# A minibinder against the preprotein translocase subunit SecB

The starting design was a 65-residue minibinder that laid a strand and a helix against SecB from an unclassified Cellulomonas.

Target sequence: MAEPSADVRALVPLALLDELTFVELHAVRRLDVAAPDDVEITPQYTLDAGTSDDATRFRIVLSVALDLGVGDVRVAVAAYYTAQDGAPTLSQALVVEYANEVGVMTMLPFLRQGIADVTQRVFGTPLLMPVMPRGSLAFPVPV

Starting binder: NNVGKILIRIDKDSEDEDYYDATVTFFDENGEVIGEVPVLVRKDATYMERLQIAMRELEKFLEEQ

Co-folded model of the target and the binder:
Amino acid sequence: MAEPSADVRALVPLALLDELTFVELHAVRRLDVAAPDDVEITPQYTLDAGTSDDATRFRIVLSVALDLGVGDVRVAVAAYYTAQDGAPTLSQALVVEYANEVGVMTMLPFLRQGIADVTQRVFGTPLLMPVMPRGSLAFPVPV
Amino acid sequence: NNVGKILIRIDKDSEDEDYYDATVTFFDENGEVIGEVPVLVRKDATYMERLQIAMRELEKFLEEQ
Repeated sequence: MAEPSADVRALVPLALLDELTFVELHAVRRLDVAAPDDVEITPQYTLDAGTSDDATRFRIVLSVALDLGVGDVRVAVAAYYTAQDGAPTLSQALVVEYANEVGVMTMLPFLRQGIADVTQRVFGTPLLMPVMPRGSLAFPVPV
Repeated sequence: NNVGKILIRIDKDSEDEDYYDATVTFFDENGEVIGEVPVLVRKDATYMERLQIAMRELEKFLEEQ
């Protein structure tokens, strides 16, 4: 695991979590598909990072898409932060680094709950995604 | 490598009265096998219960990395 940059180490104690909310909760069951004998799952995680125009706030959106064969699930969670006085200059790269070090781990329990909620409603039983150890889900840092 | 795909394959010819022999296979983003684990699956398990077995095995796999 790569060591955190000096900038992300400086940002971590100065990033204040303002809000954490679902931005997508979606599931659909395919009524014309018989359940297959073999089960195949391809989880697709994405991260979107953004900064405010005055570089005082940033946002991370963590999303997952699941093709379950018998249906589809998409869940997205957004976390909004204020970078307090003394923080390094925000950039796309720094926010992604922050997400990999801290933000994803903060957001994963909510993503997991969202998946369990929509699968219970649409498929009749909750699907509990794995508890993810630190570093098991990371996103490329833009150059 | 990140896990890109998880497959659970049931051996329907299993002789055990209550369980299928099955295998959970983990693939990376390039489609290469990075892990494989034998499991038992109850013959009366629903599709969603089989998905949950795959998720449980994925959790163990991630912890061992």

All structures and binding effects described here came from model predictions, and experiments might show something different.

The binder's first strand paired with target residues D38 to I41 through backbone hydrogen bonds, while binder residues K5, R9 and K12 formed salt bridges to the target's E40, D38 and D37. The helix covered a largely nonpolar target surface that included V39, I41, L68 and the loop from L127 to P133. Each candidate was made from, and compared with, the best design so far, called the parent. Mutated positions always belong to the binder.

## G to A at position 4

G4, in the first strand, only grazed the target's I41, T42 and P43. With alanine, predicted affinity was essentially unchanged, and the parent was kept. The added methyl group left these contacts as marginal as before.

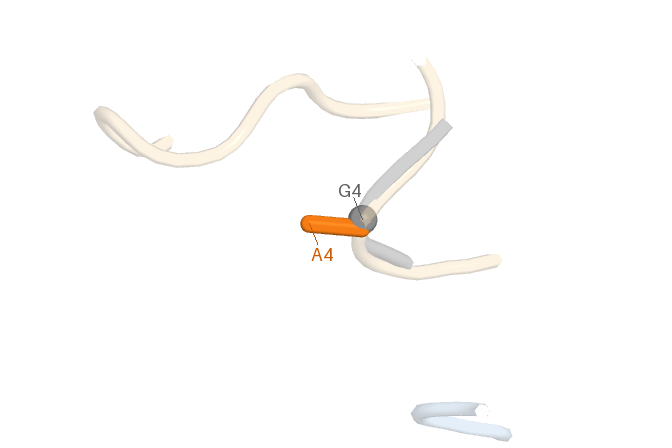
G to A at position 4, with no target residue near enough to draw; close-ups show old side chains in gray, new ones in orange and target residues in blue. In every panel, a dashed line is a polar contact in that particular model; some don't hold up in repeat predictions, and the text doesn't count them.

## I to M at position 6, I to L at position 8 and M to F at position 55

Strand residues I6 and I8 paired with the target backbone at I41 and V39 and touched P43 and V39, respectively. In the helix, M55 lay against the target's L127, M129 and P130. Together the mutations were predicted to improve binding, and this candidate became the parent.

F55 kept the loop contacts and also reached the target's I41 and P43. The strand pairing survived, although M6 shifted its packing to I41 and L8 no longer packed against V39. An aromatic ring bridging the target's strand and loop plausibly helped, but no mutation could be credited alone.

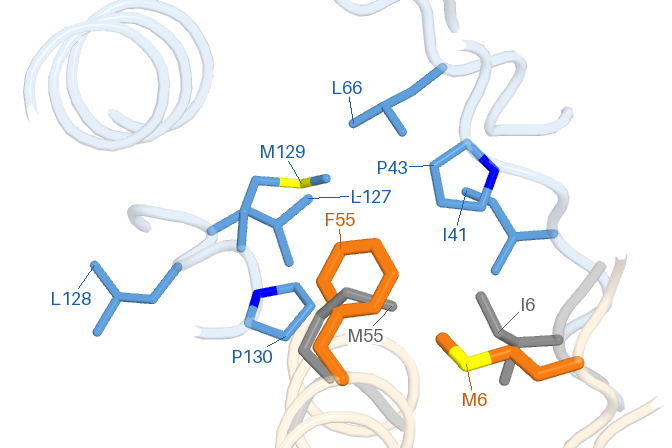
M to F at position 55 and I to M at position 6, with target residues including I41, P43, L127, M129 and P130.

## Y to L at position 47

Y47, in the helix, rested on the target's A35, P36, V39, L68 and V70 and hydrogen-bonded to the L68 backbone. The leucine candidate scored below the parent and was dropped. L47 reached only A35, P36 and V70, suggesting that tyrosine's broad ring, its hydroxyl or both mattered.

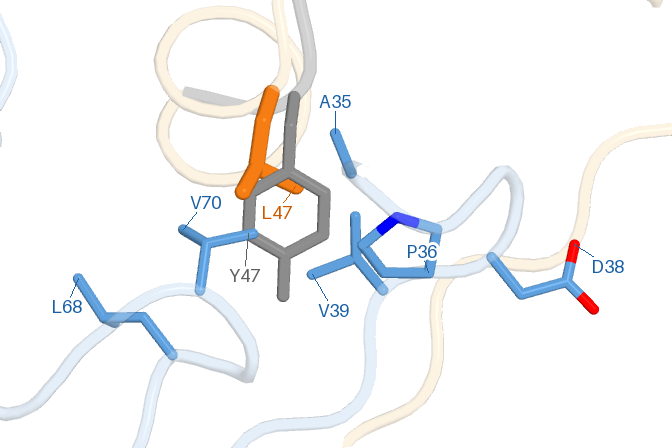
Y to L at position 47, near target residues A35, P36, V39, L68 and V70.

## L to Q at position 7, L to Y at position 51 and E to D at position 59

On the target, L7 touched E40, L51 met V39, I41, L68 and L127, and E59 lay against P130 and V131. Predicted affinity fell sharply, and the parent stood.

Q7 gained a hydrogen bond to the target's E40, Y51 to the L68 backbone and D59 to the V131 backbone, but binder residue Q52 lost its hold on the target's L128. Extra hydrogen bonds need not repay the cost of stripping water from polar groups. Tyrosine may also have crowded a nonpolar site, although its effect was not isolated.

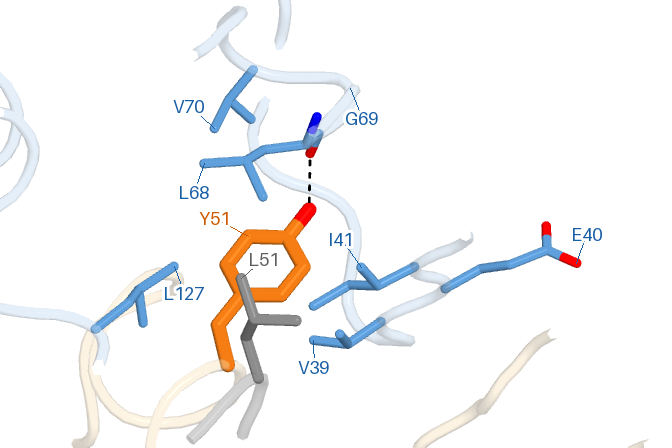
L to Y at position 51, among target residues V39, I41, L68 and L127.

## F to E at position 55

F55 spanned the target's I41, P43, L127, M129 and P130. The glutamate candidate was expected to be a much weaker binder and was set aside. E55 lost both proline contacts and put a carboxylate among hydrophobic side chains, probably at a high cost in desolvation.

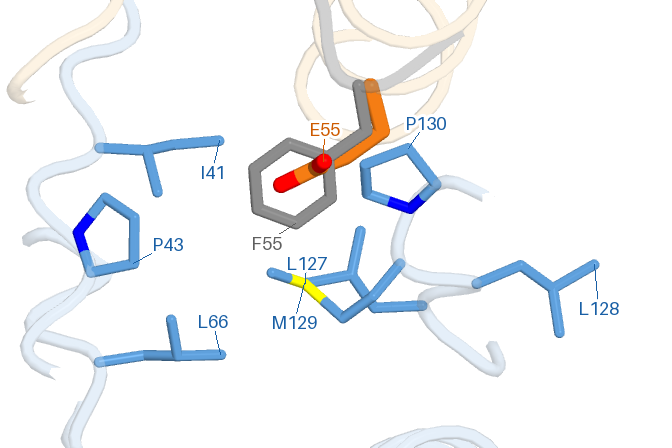
F to E at position 55, with target residues I41, P43, L127, M129 and P130.

## E to L at position 59

E59 leaned from the helix onto the target's P130 and V131. Leucine was predicted to impair binding severely, so glutamate stayed. L59 touched P130 and P133 but left V131. This site may favor a long polar side chain able to reach the loop backbone, though the contacts did not fully explain so large a loss.

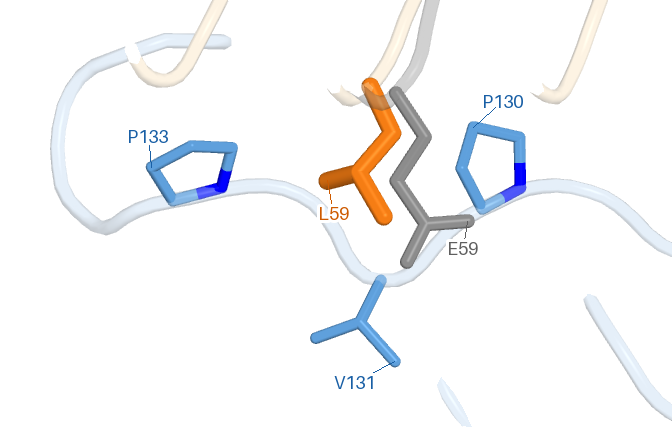
E to L at position 59, beside target residues P130, V131 and P133.

## E to V at position 63

E63, late in the helix, made only glancing contact with the target's P133. Valine scored about level with the parent and was not adopted. It remained just as peripheral. A backbone hydrogen bond from binder G4 to target T42 vanished here, as it had in the lower-scoring candidates, so that bond alone was unlikely to explain their losses.

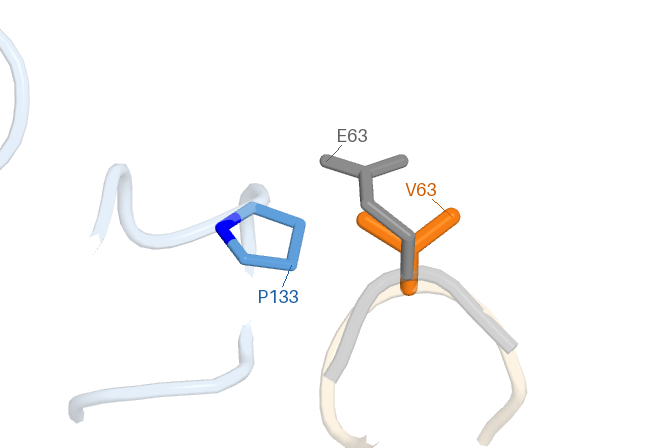
E to V at position 63, near target residue P133.

## M to P at position 48

M48 extended to the target's L68, F123 and T125. Proline was expected to hurt binding, and the parent was retained. P48 touched only T125. Besides having a shorter reach, proline lacks an amide hydrogen and restricts the backbone, which may have disturbed how the helix sat.

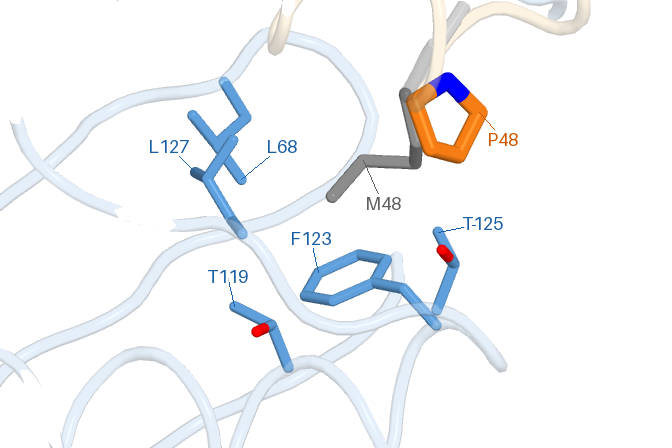
M to P at position 48, with target residues L68, F123 and T125.

## L to F at position 62

L62 sat against the target's M132 and P133. With phenylalanine, predicted affinity fell, and leucine was kept. F62 added contacts with the target's P130 and S136, but binder residue F55 lost touch with target P43. The larger ring may have gained local contact at the expense of packing elsewhere along the helix.

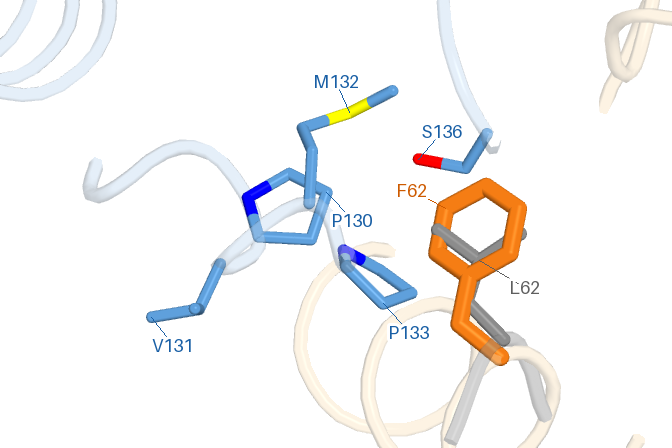
L to F at position 62, against target residues P130, M132, P133 and S136.

## M to V at position 6

M6 both paired with the backbone of the target's I41 and packed against that residue. Valine raised predicted affinity and was carried forward.

V6 kept the backbone bond without the packing, and binder residue E59 regained a hydrogen bond to the target's V131 backbone. Valine suits strands and is less flexible than methionine, so it may have steadied the pairing.

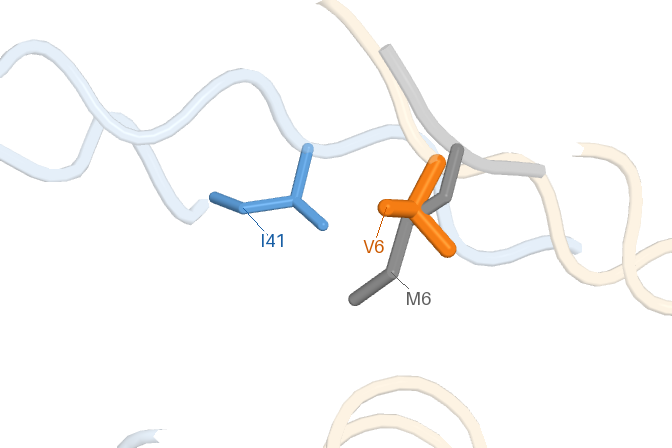
M to V at position 6, beside target residue I41.

## L to F at position 8

L8 met the target's V39 through a backbone hydrogen bond. The phenylalanine candidate was expected to be a weaker binder and went no further. F8 kept that bond and added packing against V39, so the contacts did not explain the decline. The ring may have been too bulky for its surroundings.

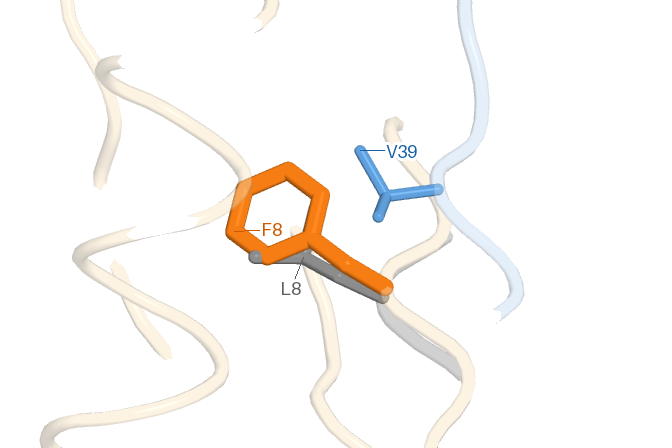
L to F at position 8, beside target residue V39.

## L to I at position 51

In the current parent, L51 touched the target's V39, I41 and L127. The isoleucine candidate scored above the parent and replaced it.

I51 had the same partners, while binder residues V6, L8 and Q52 gained packing against the target's I41, V39 and L127, respectively. Moving the branch point without changing size apparently let the neighbors settle closer.

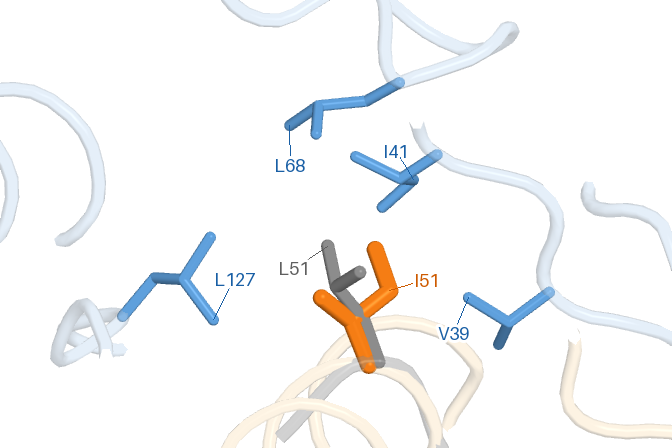
L to I at position 51, among target residues V39, I41, L68 and L127.

## Q to E at position 52

Q52 lay against the target's L127 and L128 and hydrogen-bonded to the L128 backbone. Glutamate made little difference to predicted binding, and glutamine stayed. E52 kept the bond and the L127 contact. Binder residue R56 took up contact with L128 but approached the target's similarly charged R112, so gains and losses may have cancelled.

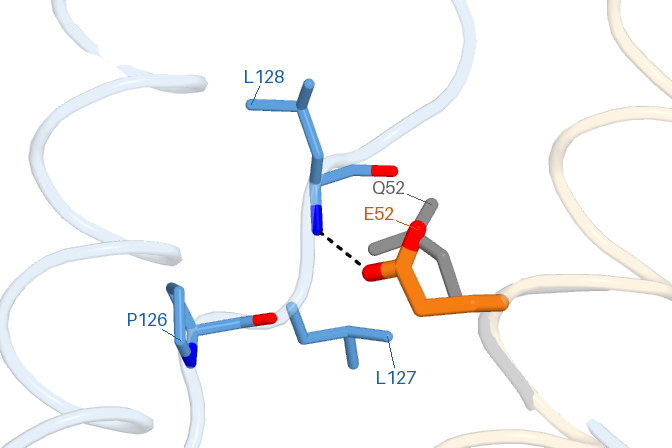
Q to E at position 52, with target residues P126, L127 and L128.

## M to L at position 48

M48 still contacted the target's L68, F123 and T125. Predicted affinity held steady with leucine, leaving the parent in place. Like proline, L48 touched only T125. The earlier penalty therefore probably came from proline's effect on the helix more than from the missing contacts.

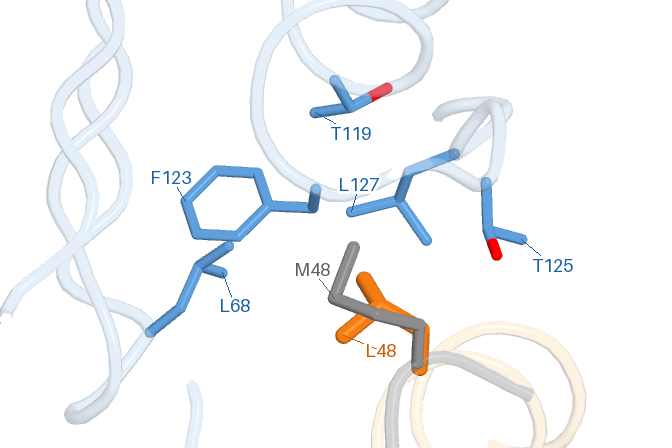
M to L at position 48, with target residues L68, F123 and T125.

## N to D at position 1

N1, at the binder's tip, brushed the target's S136. Aspartate was expected neither to help nor to hurt appreciably and was not kept. D1 had no lasting target contact, and a restored salt bridge from binder R9 to target D38 brought no evident net benefit.

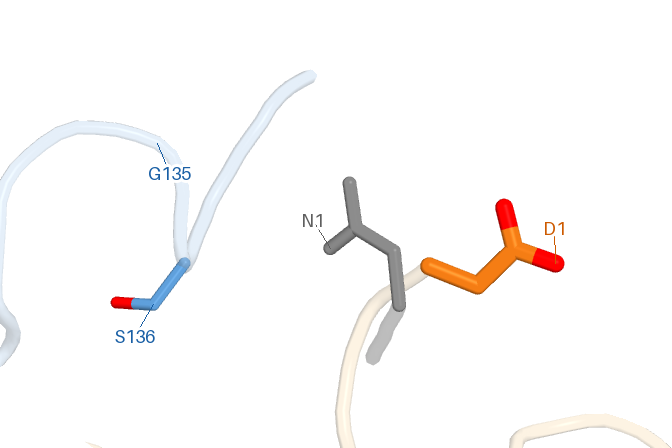
N to D at position 1, near target residues G135 and S136.

## V to L at position 6

V6 now packed against the target's I41 as well as pairing with its backbone. Leucine scored on a par with the parent, which was retained. L6 kept only the backbone bond, suggesting that pairing mattered more than side-chain contact here and that either branched residue could support it.

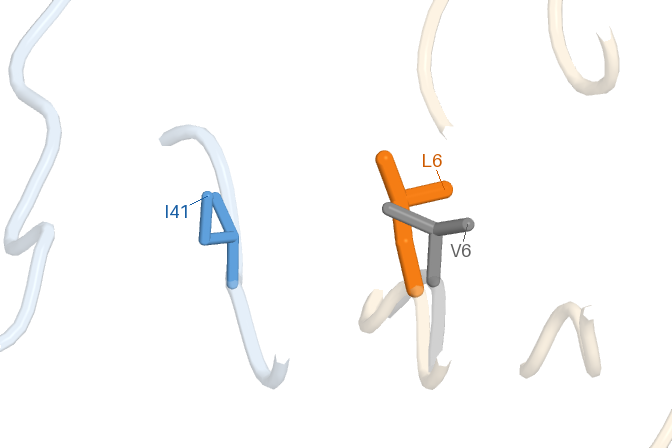
V to L at position 6, beside target residue I41.

## R to E at position 9, Y to G at position 47 and L to S at position 58

R9 touched the target's D38, and L58 its P130. Y47 covered the target's A35, P36, V39 and V70 and bonded to the L68 backbone. The combination was predicted to impair binding and was discarded.

E9 placed a negative charge beside D38, G47 barely reached A35, and S58 still touched P130. Charge repulsion and loss of the ring were both plausible causes, and glycine may have loosened the helix, but their shares could not be separated.

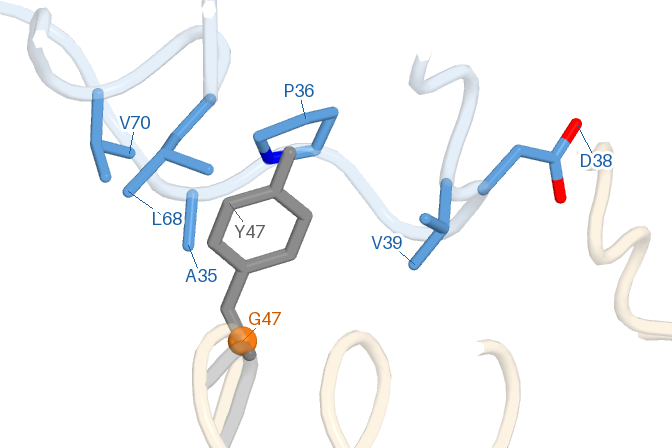
Y to G at position 47, with target residues A35, P36, V39, L68 and V70.

## The best design and what the target favored

The best design came from the mutation of L to I at position 51. Relative to the start, it also carried I to V at position 6, I to L at position 8 and M to F at position 55, and it was expected to be a much stronger binder.

Final binder: NNVGKVLLRIDKDSEDEDYYDATVTFFDENGEVIGEVPVLVRKDATYMERIQIAFRELEKFLEEQ

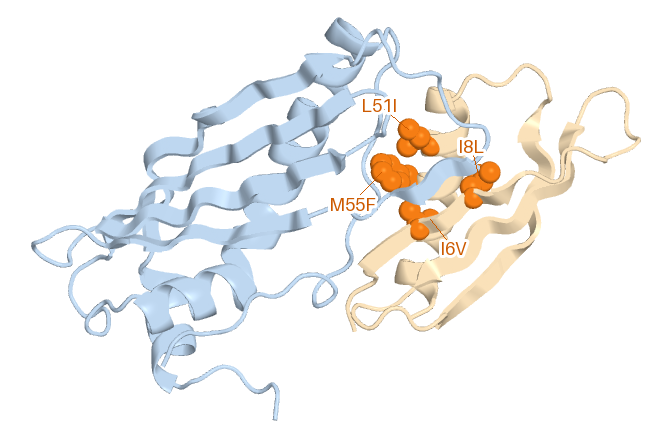
The final complex, with the target in pale blue, the binder in pale orange and side chains that differ from the start as orange spheres.

The predictions favored a binder strand paired with the target's D38 to I41, with valine or leucine at position 6 and leucine over phenylalanine at position 8. Basic residues at positions 5, 9 and 12 complemented this acidic edge, although their individual worth was not tested.

Along the binder's helix, they favored tyrosine at position 47, isoleucine at 51 and phenylalanine at 55, covering the nonpolar surface around the target's V39, I41, V70 and L127. The target's loop backbone was served by glutamine or glutamate at binder position 52 and glutamate at 59. Position 48 accepted methionine or leucine, and the mutations at peripheral positions 1, 4 and 63 changed little.

The changes to avoid, by these predictions, were a negative charge at position 55, leucine at 59, loss of tyrosine at 47, proline at 48 and phenylalanine at 8 or 62. Side chains that fitted together were favored over those that merely touched more of the target.